User: What chemical problem does this site on the Acidovorax HD domain-containing protein pose?

Reply: It mixes aromatic rings with charged groups and exposed loop backbone, so a binder must cover greasy surface without stranding polar atoms. Every structure and binding effect discussed here is computed, not measured.

User: These are the sequences.

Target: PHAVALALWYHDAIYWPWSKHNEERSADWASRFILGQGLPPTLAQTVHQHILDTRHTPGPLTGDAQWVVDIDLSILGQSDAVYRQFERNVRREYFFVRWPRYVAGRSAVLQGFLDRPRIYGTELFYQRYEAQARTNLSHALEALREGRLYG

Starting minibinder: SEEKRRELARLDGQLAEVDRKMRELQAQRAGKEDLSEMFQALFGGPDKDEETRREEAMYRRLEAEKQEAFKAEMEALAREGVRIMLAIDAVAAR

This is the structural model for those sequences.
Amino acid sequence: PHAVALALWYHDAIYWPWSKHNEERSADWASRFILGQGLPPTLAQTVHQHILDTRHTPGPLTGDAQWVVDIDLSILGQSDAVYRQFERNVRREYFFVRWPRYVAGRSAVLQGFLDRPRIYGTELFYQRYEAQARTNLSHALEALREGRLYG
Amino acid sequence: SEEKRRELARLDGQLAEVDRKMRELQAQRAGKEDLSEMFQALFGGPDKDEETRREEAMYRRLEAEKQEAFKAEMEALAREGVRIMLAIDAVAAR
Repeated sequence: PHAVALALWYHDAIYWPWSKHNEERSADWASRFILGQGLPPTLAQTVHQHILDTRHTPGPLTGDAQWVVDIDLSILGQSDAVYRQFERNVRREYFFVRWPRYVAGRSAVLQGFLDRPRIYGTELFYQRYEAQARTNLSHALEALREGRLYG
Repeated sequence: SEEKRRELARLDGQLAEVDRKMRELQAQRAGKEDLSEMFQALFGGPDKDEETRREEAMYRRLEAEKQEAFKAEMEALAREGVRIMLAIDAVAAR
């Protein structure tokens, strides 16, 4: 039980948008933490392996992986007020990017989500969030086309 | 024993609270796929001019600072959780 709890806490600890090795880095970090606490090396090895087991499994996404992705994307399907704050937060993250480049990049991202047949893969999240997410994304994209931030 | 069961229940409650706080911390990073797509849209293409390269370098530096802050907060919670886990093990062994 301790190994599972530690693995769940650390499985997504390191996230670099440019990296394909985030799970490996998270597993290494968890191992170093566990050893640094003076805990058994076998516990560190078990947690390390649990985190690596969340890496890319060949084939289509399983139920657990679909839930993780859908939870991550649930921000897109929130209320108008919450989504507007999210759009403001994204602009703030990229405050140093000039407006024309921001507009082009953000529009491409928003359009990319809208181009998917489904944003959410699980039926629960699809029914709960899909319509609101498409509304939010469309509003944000429209605002950008008019030279405004949907925020 | 009744006292042992009561103490384990108390410790389980404390561990559940650490877990709740950890989930709240992780939830502040919602939208990771959106963040990845944004990075590709802004910095993933060919023919990057020098200004774009500088922007990417700044983004990576700022992201590293955020990761370090997140790491520090998460490790503080994890240390508390480990302390509780060890206390549970000690009580269970009695």

The first round makes Glu51Asp in the binder's third helix, where glutamate forms a salt bridge with target Arg98. Is any binding penalty predicted?

Reply: None, and no bonus either. The shorter aspartate loses steady contact, suggesting that this bridge is dispensable. The start remains the best design so far.

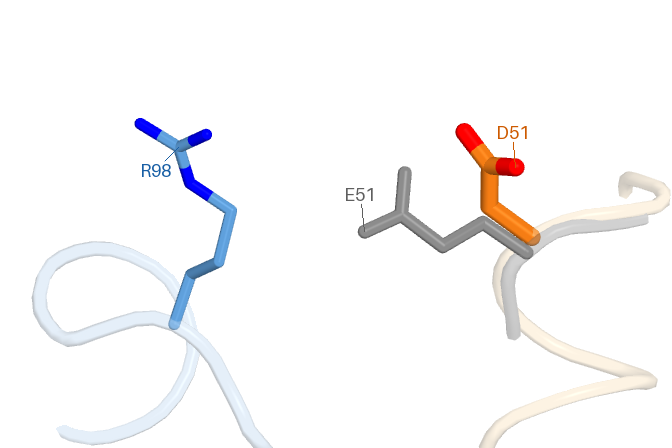
Glu51Asp beside target Arg98, with the old side chain gray, the new one orange and target residues blue. Only one of the repeated predictions is pictured each time, with dashes for its possible hydrogen bonds; the text goes by what most predictions agree on, which may be fewer bonds.

User: Next come Lys32Val and Leu35Val in the second helix, plus Glu75Leu in the third. Lys32 pairs with target Asp12 and Asp72, Leu35 grazes Pro17 and Tyr94, and Glu75 hydrogen-bonds to Trp29. Do the predictions favour them?

Reply: They strongly disfavour them. Val35 meets target Pro17 and Leu75 meets Trp29 and Phe33, but Val32 only brushes Asp72. Losing the lysine's salt bridges may matter most, though it isn't tested alone.

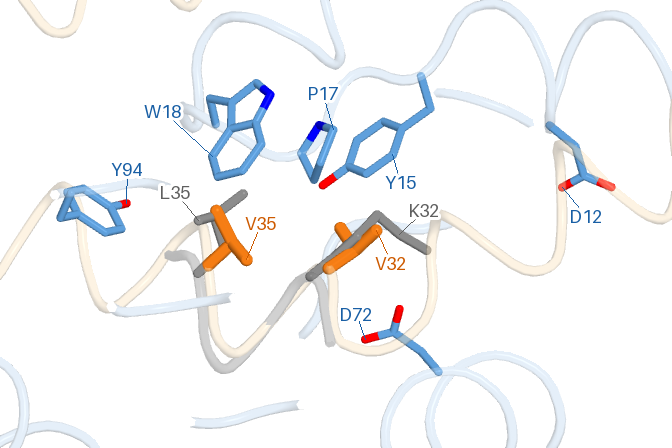
Lys32Val and Leu35Val near target Asp12, Tyr15, Pro17, Asp72 and Tyr94.

User: Third-helix Ala64 rests against target Trp16. How is predicted binding affected by Ala64Arg?

Reply: It isn't, really, so alanine stays. Arginine touches the same tryptophan, and its extra length finds no new partner.

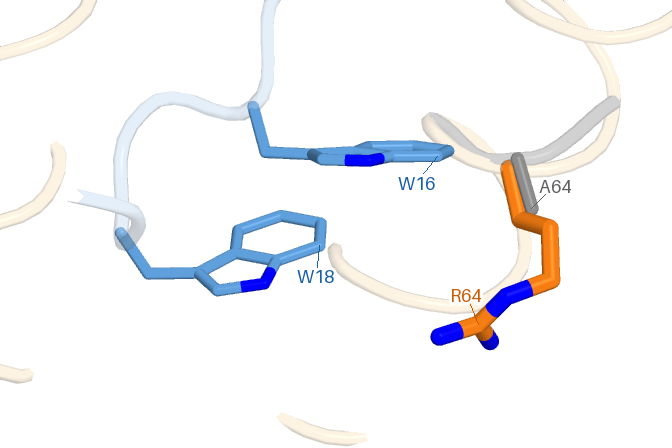
Ala64Arg beside target Trp16 and Trp18.

User: Neighbouring Glu63 lies against target Trp16 and Trp18, close to Glu93. Is Glu63Trp a predicted improvement or regression?

Reply: An improvement, giving a new best design so far. The tryptophan contacts target Trp16, Pro17 and Trp18 and hydrogen-bonds to Tyr15's backbone. An indole probably suits this ring-rich loop, and repulsion from Glu93 disappears. Elsewhere, binder Asp49 gains a salt bridge with target Arg98.

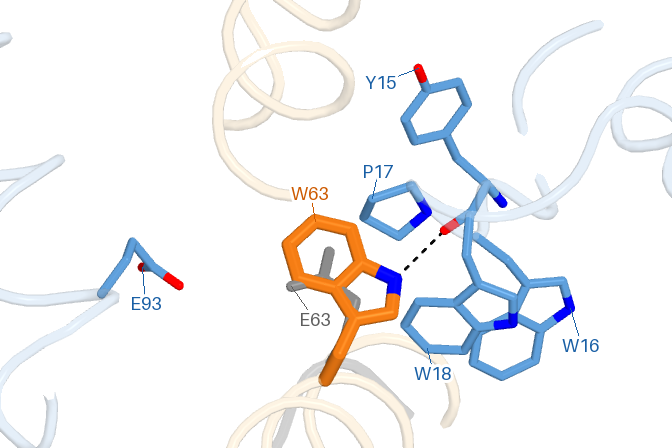
Glu63Trp among target Tyr15, Trp16, Pro17, Trp18 and Glu93.

User: Ala30, in the loop after the first helix, touches target Ile75. What's the computed verdict on Ala30Ser?

Reply: Neutral, so it isn't kept. Serine only skims target Asp72 and Ile75, and its hydroxyl apparently offers nothing useful.

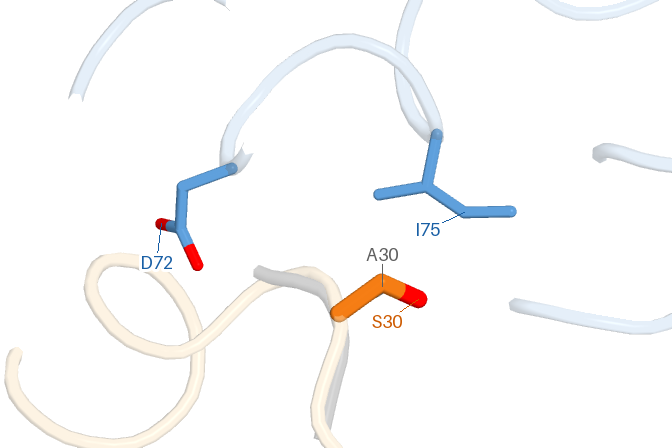
Ala30Ser near target Asp72 and Ile75.

User: Now take Asp34Ile and Ala41Glu in the second helix, with Lys71Glu in the third. Asp34 touches target Phe86 and Phe113 and pairs with Arg106, Ala41 touches Gly105, and Lys71 touches Trp29. Is tighter binding predicted?

Reply: Yes, and all three join Trp63 in the best design so far. Ile34 gives up the salt bridge but nestles among target Leu73, Leu76, Phe86 and Phe113. Glu41 extends to Ala108 and Val109, while Glu71 stays against Trp29. Exchanging charge for hydrocarbon in a greasy pocket plausibly helps, but the credit can't be divided.

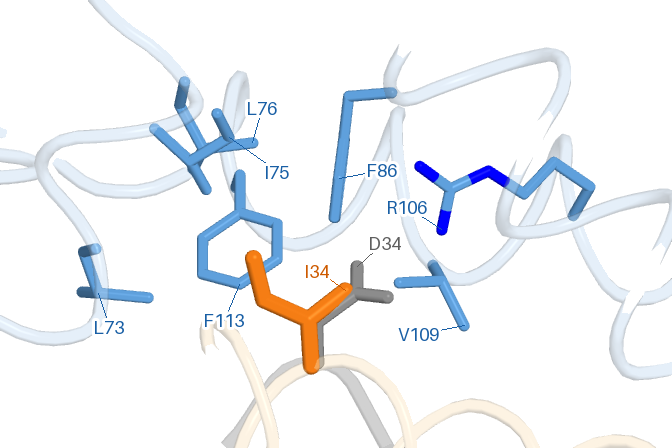
Asp34Ile among target Leu73, Leu76, Phe86, Arg106 and Phe113.

User: Second-helix Met38 sits among target Val90, Tyr94, Tyr102, Arg106 and Val109. Any predicted penalty from Met38Leu?

Reply: No, nor any gain, so methionine stays. Leucine loses target Val90 and Tyr102 but adds Gly105, suggesting that either hydrophobic shape serves.

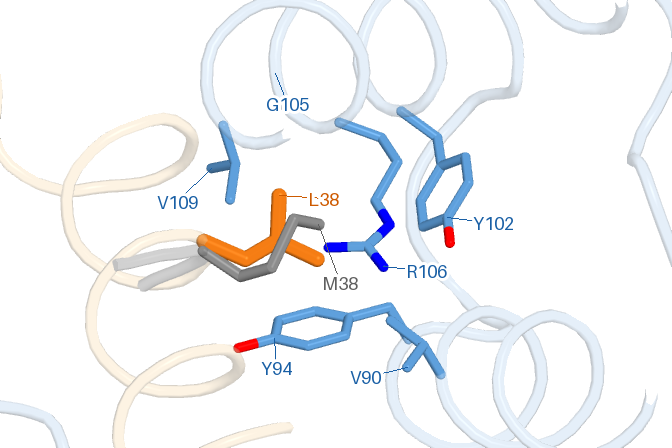
Met38Leu among target Val90, Tyr94, Tyr102, Gly105, Arg106 and Val109.

User: Ser36 hydrogen-bonds to target Pro17's backbone, Leu42 leans on Tyr94 and Val97, and Arg60 lies against Trp18. Do Ser36Ala, Leu42Ala and Arg60Lys favour or disfavour modelled binding?

Reply: They disfavour it. Lys60 still touches target Trp18, but Ala36 loses the hydrogen bond, and Ala42 keeps only its backbone bond to Arg101. Either second-helix trimming could be responsible.

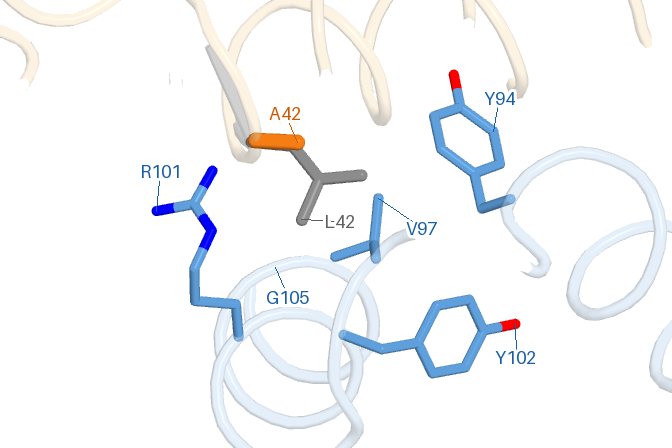
Leu42Ala near target Tyr94, Val97 and Arg101.

User: Glu33 bonds through its backbone to target Asp72, Ile34 occupies the greasy pocket, and Tyr59 contacts Pro17, Trp18, Tyr94 and Phe96. How do Glu33Asp, Ile34Val and Tyr59Trp affect predicted binding?

Reply: Negatively. Trp59 preserves the tyrosine's contacts. Asp33 gains a hydrogen bond to target Tyr15 but puts negative charge near Asp72, and Val34 no longer reaches Leu73 or Phe113. Repulsion and an underfilled pocket are both plausible causes.

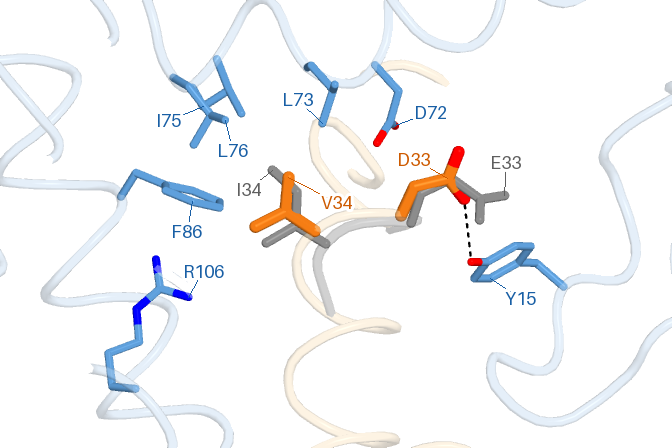
Glu33Asp and Ile34Val near target Tyr15, Asp72, Leu73, Leu76 and Phe86.

User: Back to Leu42, against target Tyr94 and Val97. Is Leu42Val a modelled improvement or regression?

Reply: Neither; it performs on par, and leucine stays. Valine loses target Val97 but touches Tyr94 and Arg101 and keeps the backbone bond, which seems sufficient.

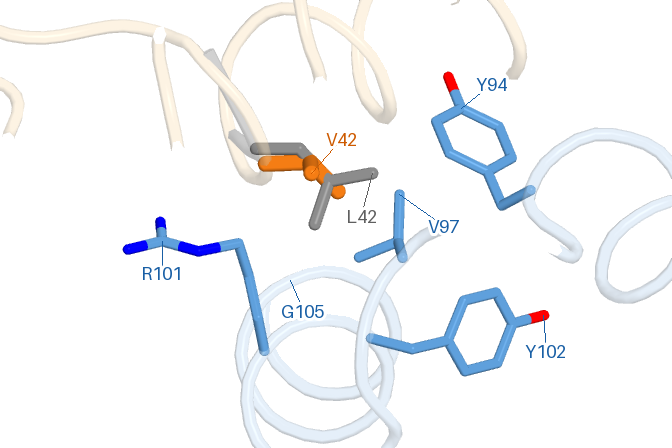
Leu42Val near target Tyr94, Val97 and Arg101.

User: Phe43 touches target Tyr94, Gln67 hydrogen-bonds to the backbone of Ala13 and Tyr15, and Asp89 bonds to His2. What's the predicted verdict on Phe43Pro, Gln67Asn and Asp89Thr?

Reply: Unfavourable, with much weaker binding. Pro43 and Thr89 make no steady contact, and the shorter Asn67 holds only target Tyr15. Backbone bonds from binder residues 31 to 33 to target Asp72 also vanish. Proline may distort the second helix, though the other losses could contribute.

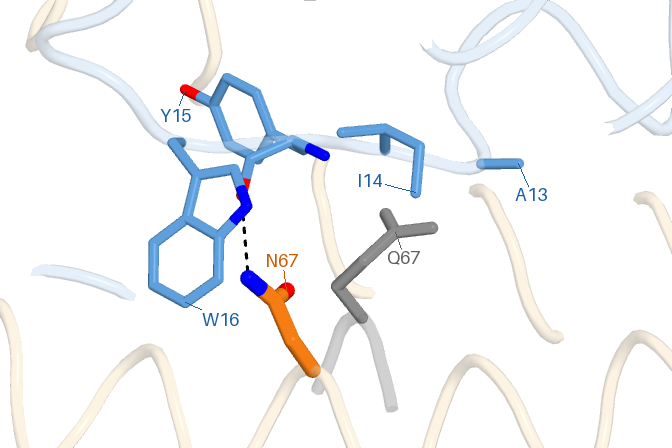
Gln67Asn beside target Ala13, Ile14, Tyr15 and Trp16.

User: Loop residue Asp49 pairs with target Arg98, Glu71 touches Trp29, and third-helix Val82 meets Phe33, Gln37 and Leu39. With Asp49Gln, Glu71Trp and Val82Phe, is binding expected to be tighter?

Reply: No, far less tight. Gln49 loses the salt bridge, Trp71 finds nothing beyond target Trp29, and Phe82 trades Phe33 and Gln37 for Leu6. The ring may be too bulky for valine's place, but that isn't isolated.

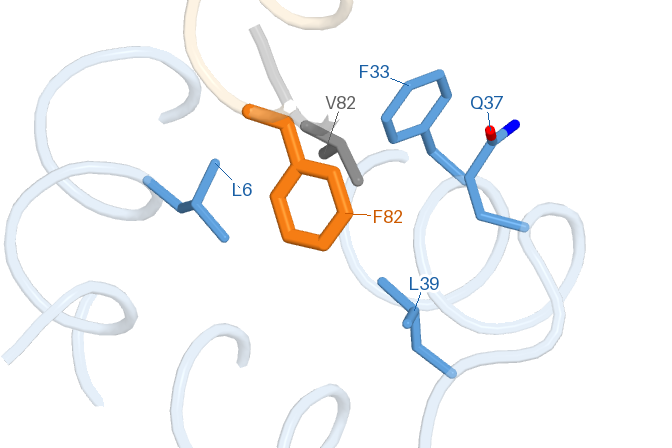
Val82Phe near target Leu6, Phe33, Gln37 and Leu39.

User: Glu33 adjoins target Asp72, Ile34 sits in its pocket, and Asp89 bonds to His2. Any predicted penalty from Glu33His, Ile34Val and Asp89Leu?

Reply: Yes, a penalty. His33 adds a hydrogen bond to target Asp72, but Leu89 merely touches His2, and Val34 again misses Leu73. Both valine variants fall behind, which hints that the pocket prefers isoleucine, although both also alter binder position 33.

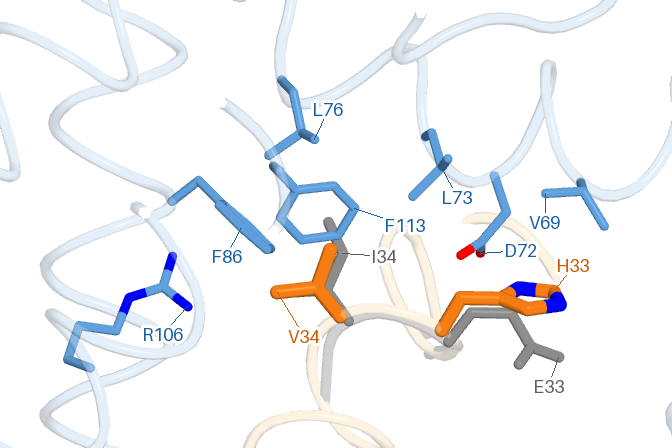
Glu33His and Ile34Val near target Val69, Asp72, Leu73, Leu76, Phe86 and Phe113.

User: Lys32 pairs with target Asp12, Leu42 rests on Tyr94 and Val97, and third-helix Met85 covers His2, Leu6 and Trp9. Comment on whether Lys32Ile, Leu42Met and Met85Gln favour predicted binding.

Reply: They disfavour it heavily. Ile32 cannot form the salt bridge, Met42 loses the backbone bond to target Arg101, and Gln85 bonds to His2 but abandons Leu6 and Trp9. Both rounds that remove binder Lys32 fare badly, suggesting that its charge matters.

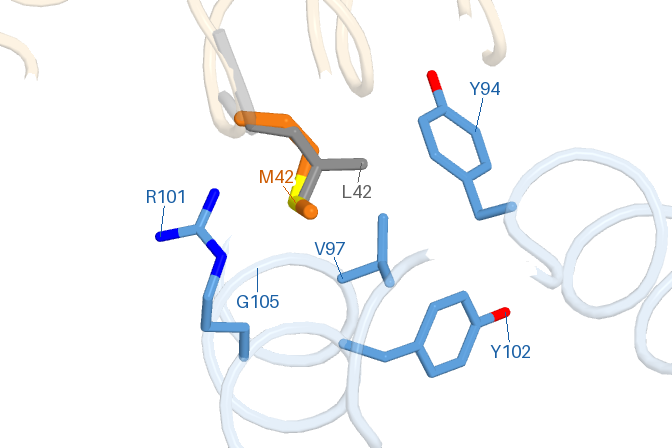
Leu42Met near target Tyr94, Val97 and Arg101.

User: Second-helix Phe39 contacts target Pro17 and Trp18, Asp49 pairs with Arg98, and Glu71 touches Trp29. How is computed binding affected by Phe39Ile, Asp49Glu and Glu71Asp?

Reply: Very negatively. Asp71 retains target Trp29, Ile39 exchanges Trp18 for Tyr94, and Glu49 loses Arg98 despite keeping its charge. Lost aromatic contact or a misplaced carboxylate could explain it.

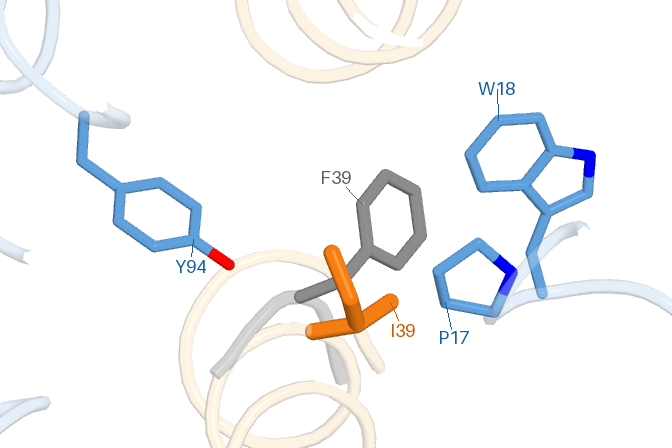
Phe39Ile near target Pro17, Trp18 and Tyr94.

User: First-helix Arg23 has no steady partner, Gln40 grazes target Pro17 and Trp18, and Glu75 touches Trp29 and Phe33. Are Arg23His, Gln40Leu and Glu75Tyr a predicted improvement or regression?

Reply: A regression. His23 and Leu40 make no steady contact, and Tyr75 keeps only target Phe33. These modest contact changes don't clearly explain the drop.

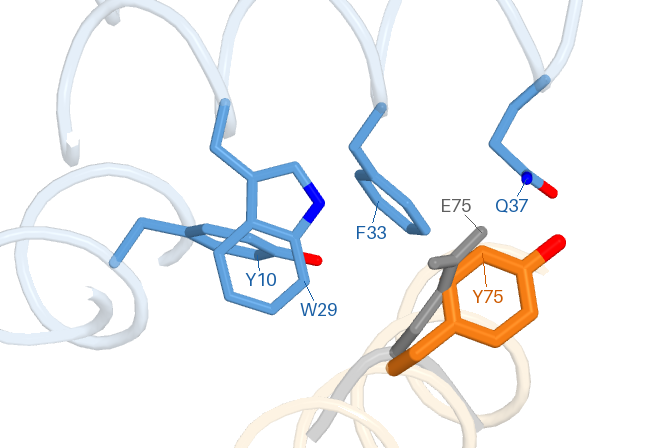
Glu75Tyr near target Tyr10, Trp29, Phe33 and Gln37.

User: Third-helix Ile88 has no steady target contact. What's the modelled verdict on Ile88Arg?

Reply: Neutral, so isoleucine stays. Arginine finds no partner either, presumably because this position lies outside the interface.

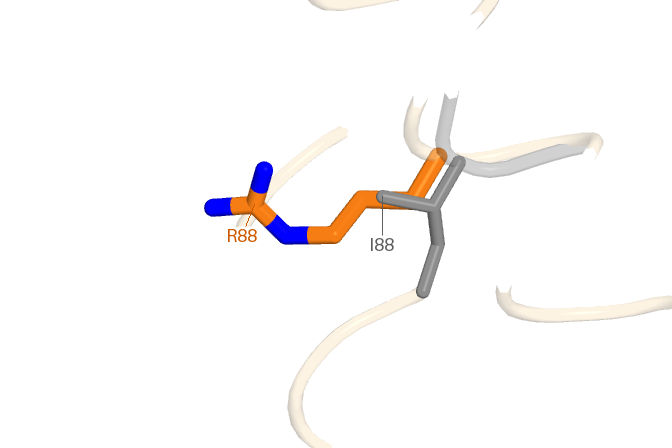
Ile88Arg, with no target residue close enough to draw.

User: First-helix Arg29 hydrogen-bonds to the backbone of target Asp12 and Ala13, Glu51 pairs with Arg98, and Leu62 touches Phe96. Do Arg29Lys, Glu51Ile and Leu62Val give tighter predicted binding?

Reply: No, less tight. Lys29 preserves the hydrogen bonds, while Ile51 and Val62 lose contact. Since Glu51Asp shed the same bridge harmlessly, losing contact with target Phe96 is the likelier cause, though unproven.

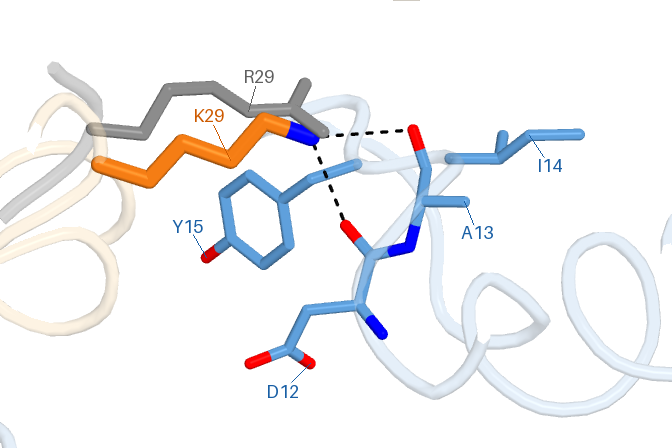
Arg29Lys beside target Asp12, Ala13, Ile14 and Tyr15.

User: Which design is best overall?

Reply: The one carrying Asp34Ile, Ala41Glu, Glu63Trp and Lys71Glu. It is predicted to bind far better than the start, with a confidently modelled interface.

Its sequence: SEEKRRELARLDGQLAEVDRKMRELQAQRAGKEILSEMFQELFGGPDKDEETRREEAMYRRLWAEKQEAFEAEMEALAREGVRIMLAIDAVAAR

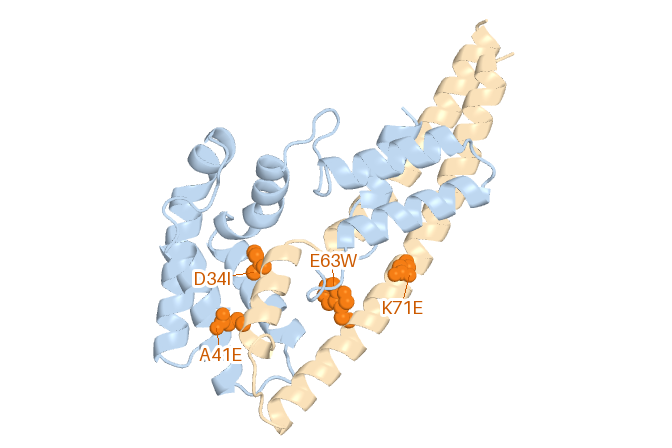
The final complex, with the target pale blue, the binder pale orange and side chains that differ from the start as orange spheres.

User: What does this target want from a binder?

Reply: Most clearly, the predictions favour tryptophan at binder position 63, covering the target loop from Tyr15 to Trp18 and bonding to its backbone. From grouped replacements, they also favour isoleucine at 34 for the pocket of target Leu73, Leu76, Phe86 and Phe113, and lysine at 32 for target Asp12.

Binder positions 38 and 42 take medium hydrophobic side chains against target Tyr94. Less certainly, the predictions favour keeping binder Phe39, Leu62, Val82 and Met85 for nonpolar contact, Ser36 and Gln67 for hydrogen bonds to the target's backbone, and Asp49 for target Arg98. Binder positions 30, 51, 64 and 88 each tolerate the lone replacement tried.

The patterns to avoid, all inferred from grouped changes, are removing the charge at binder position 32, shrinking 34, cutting 42 to alanine, putting proline in the second helix and adding bulk at 82.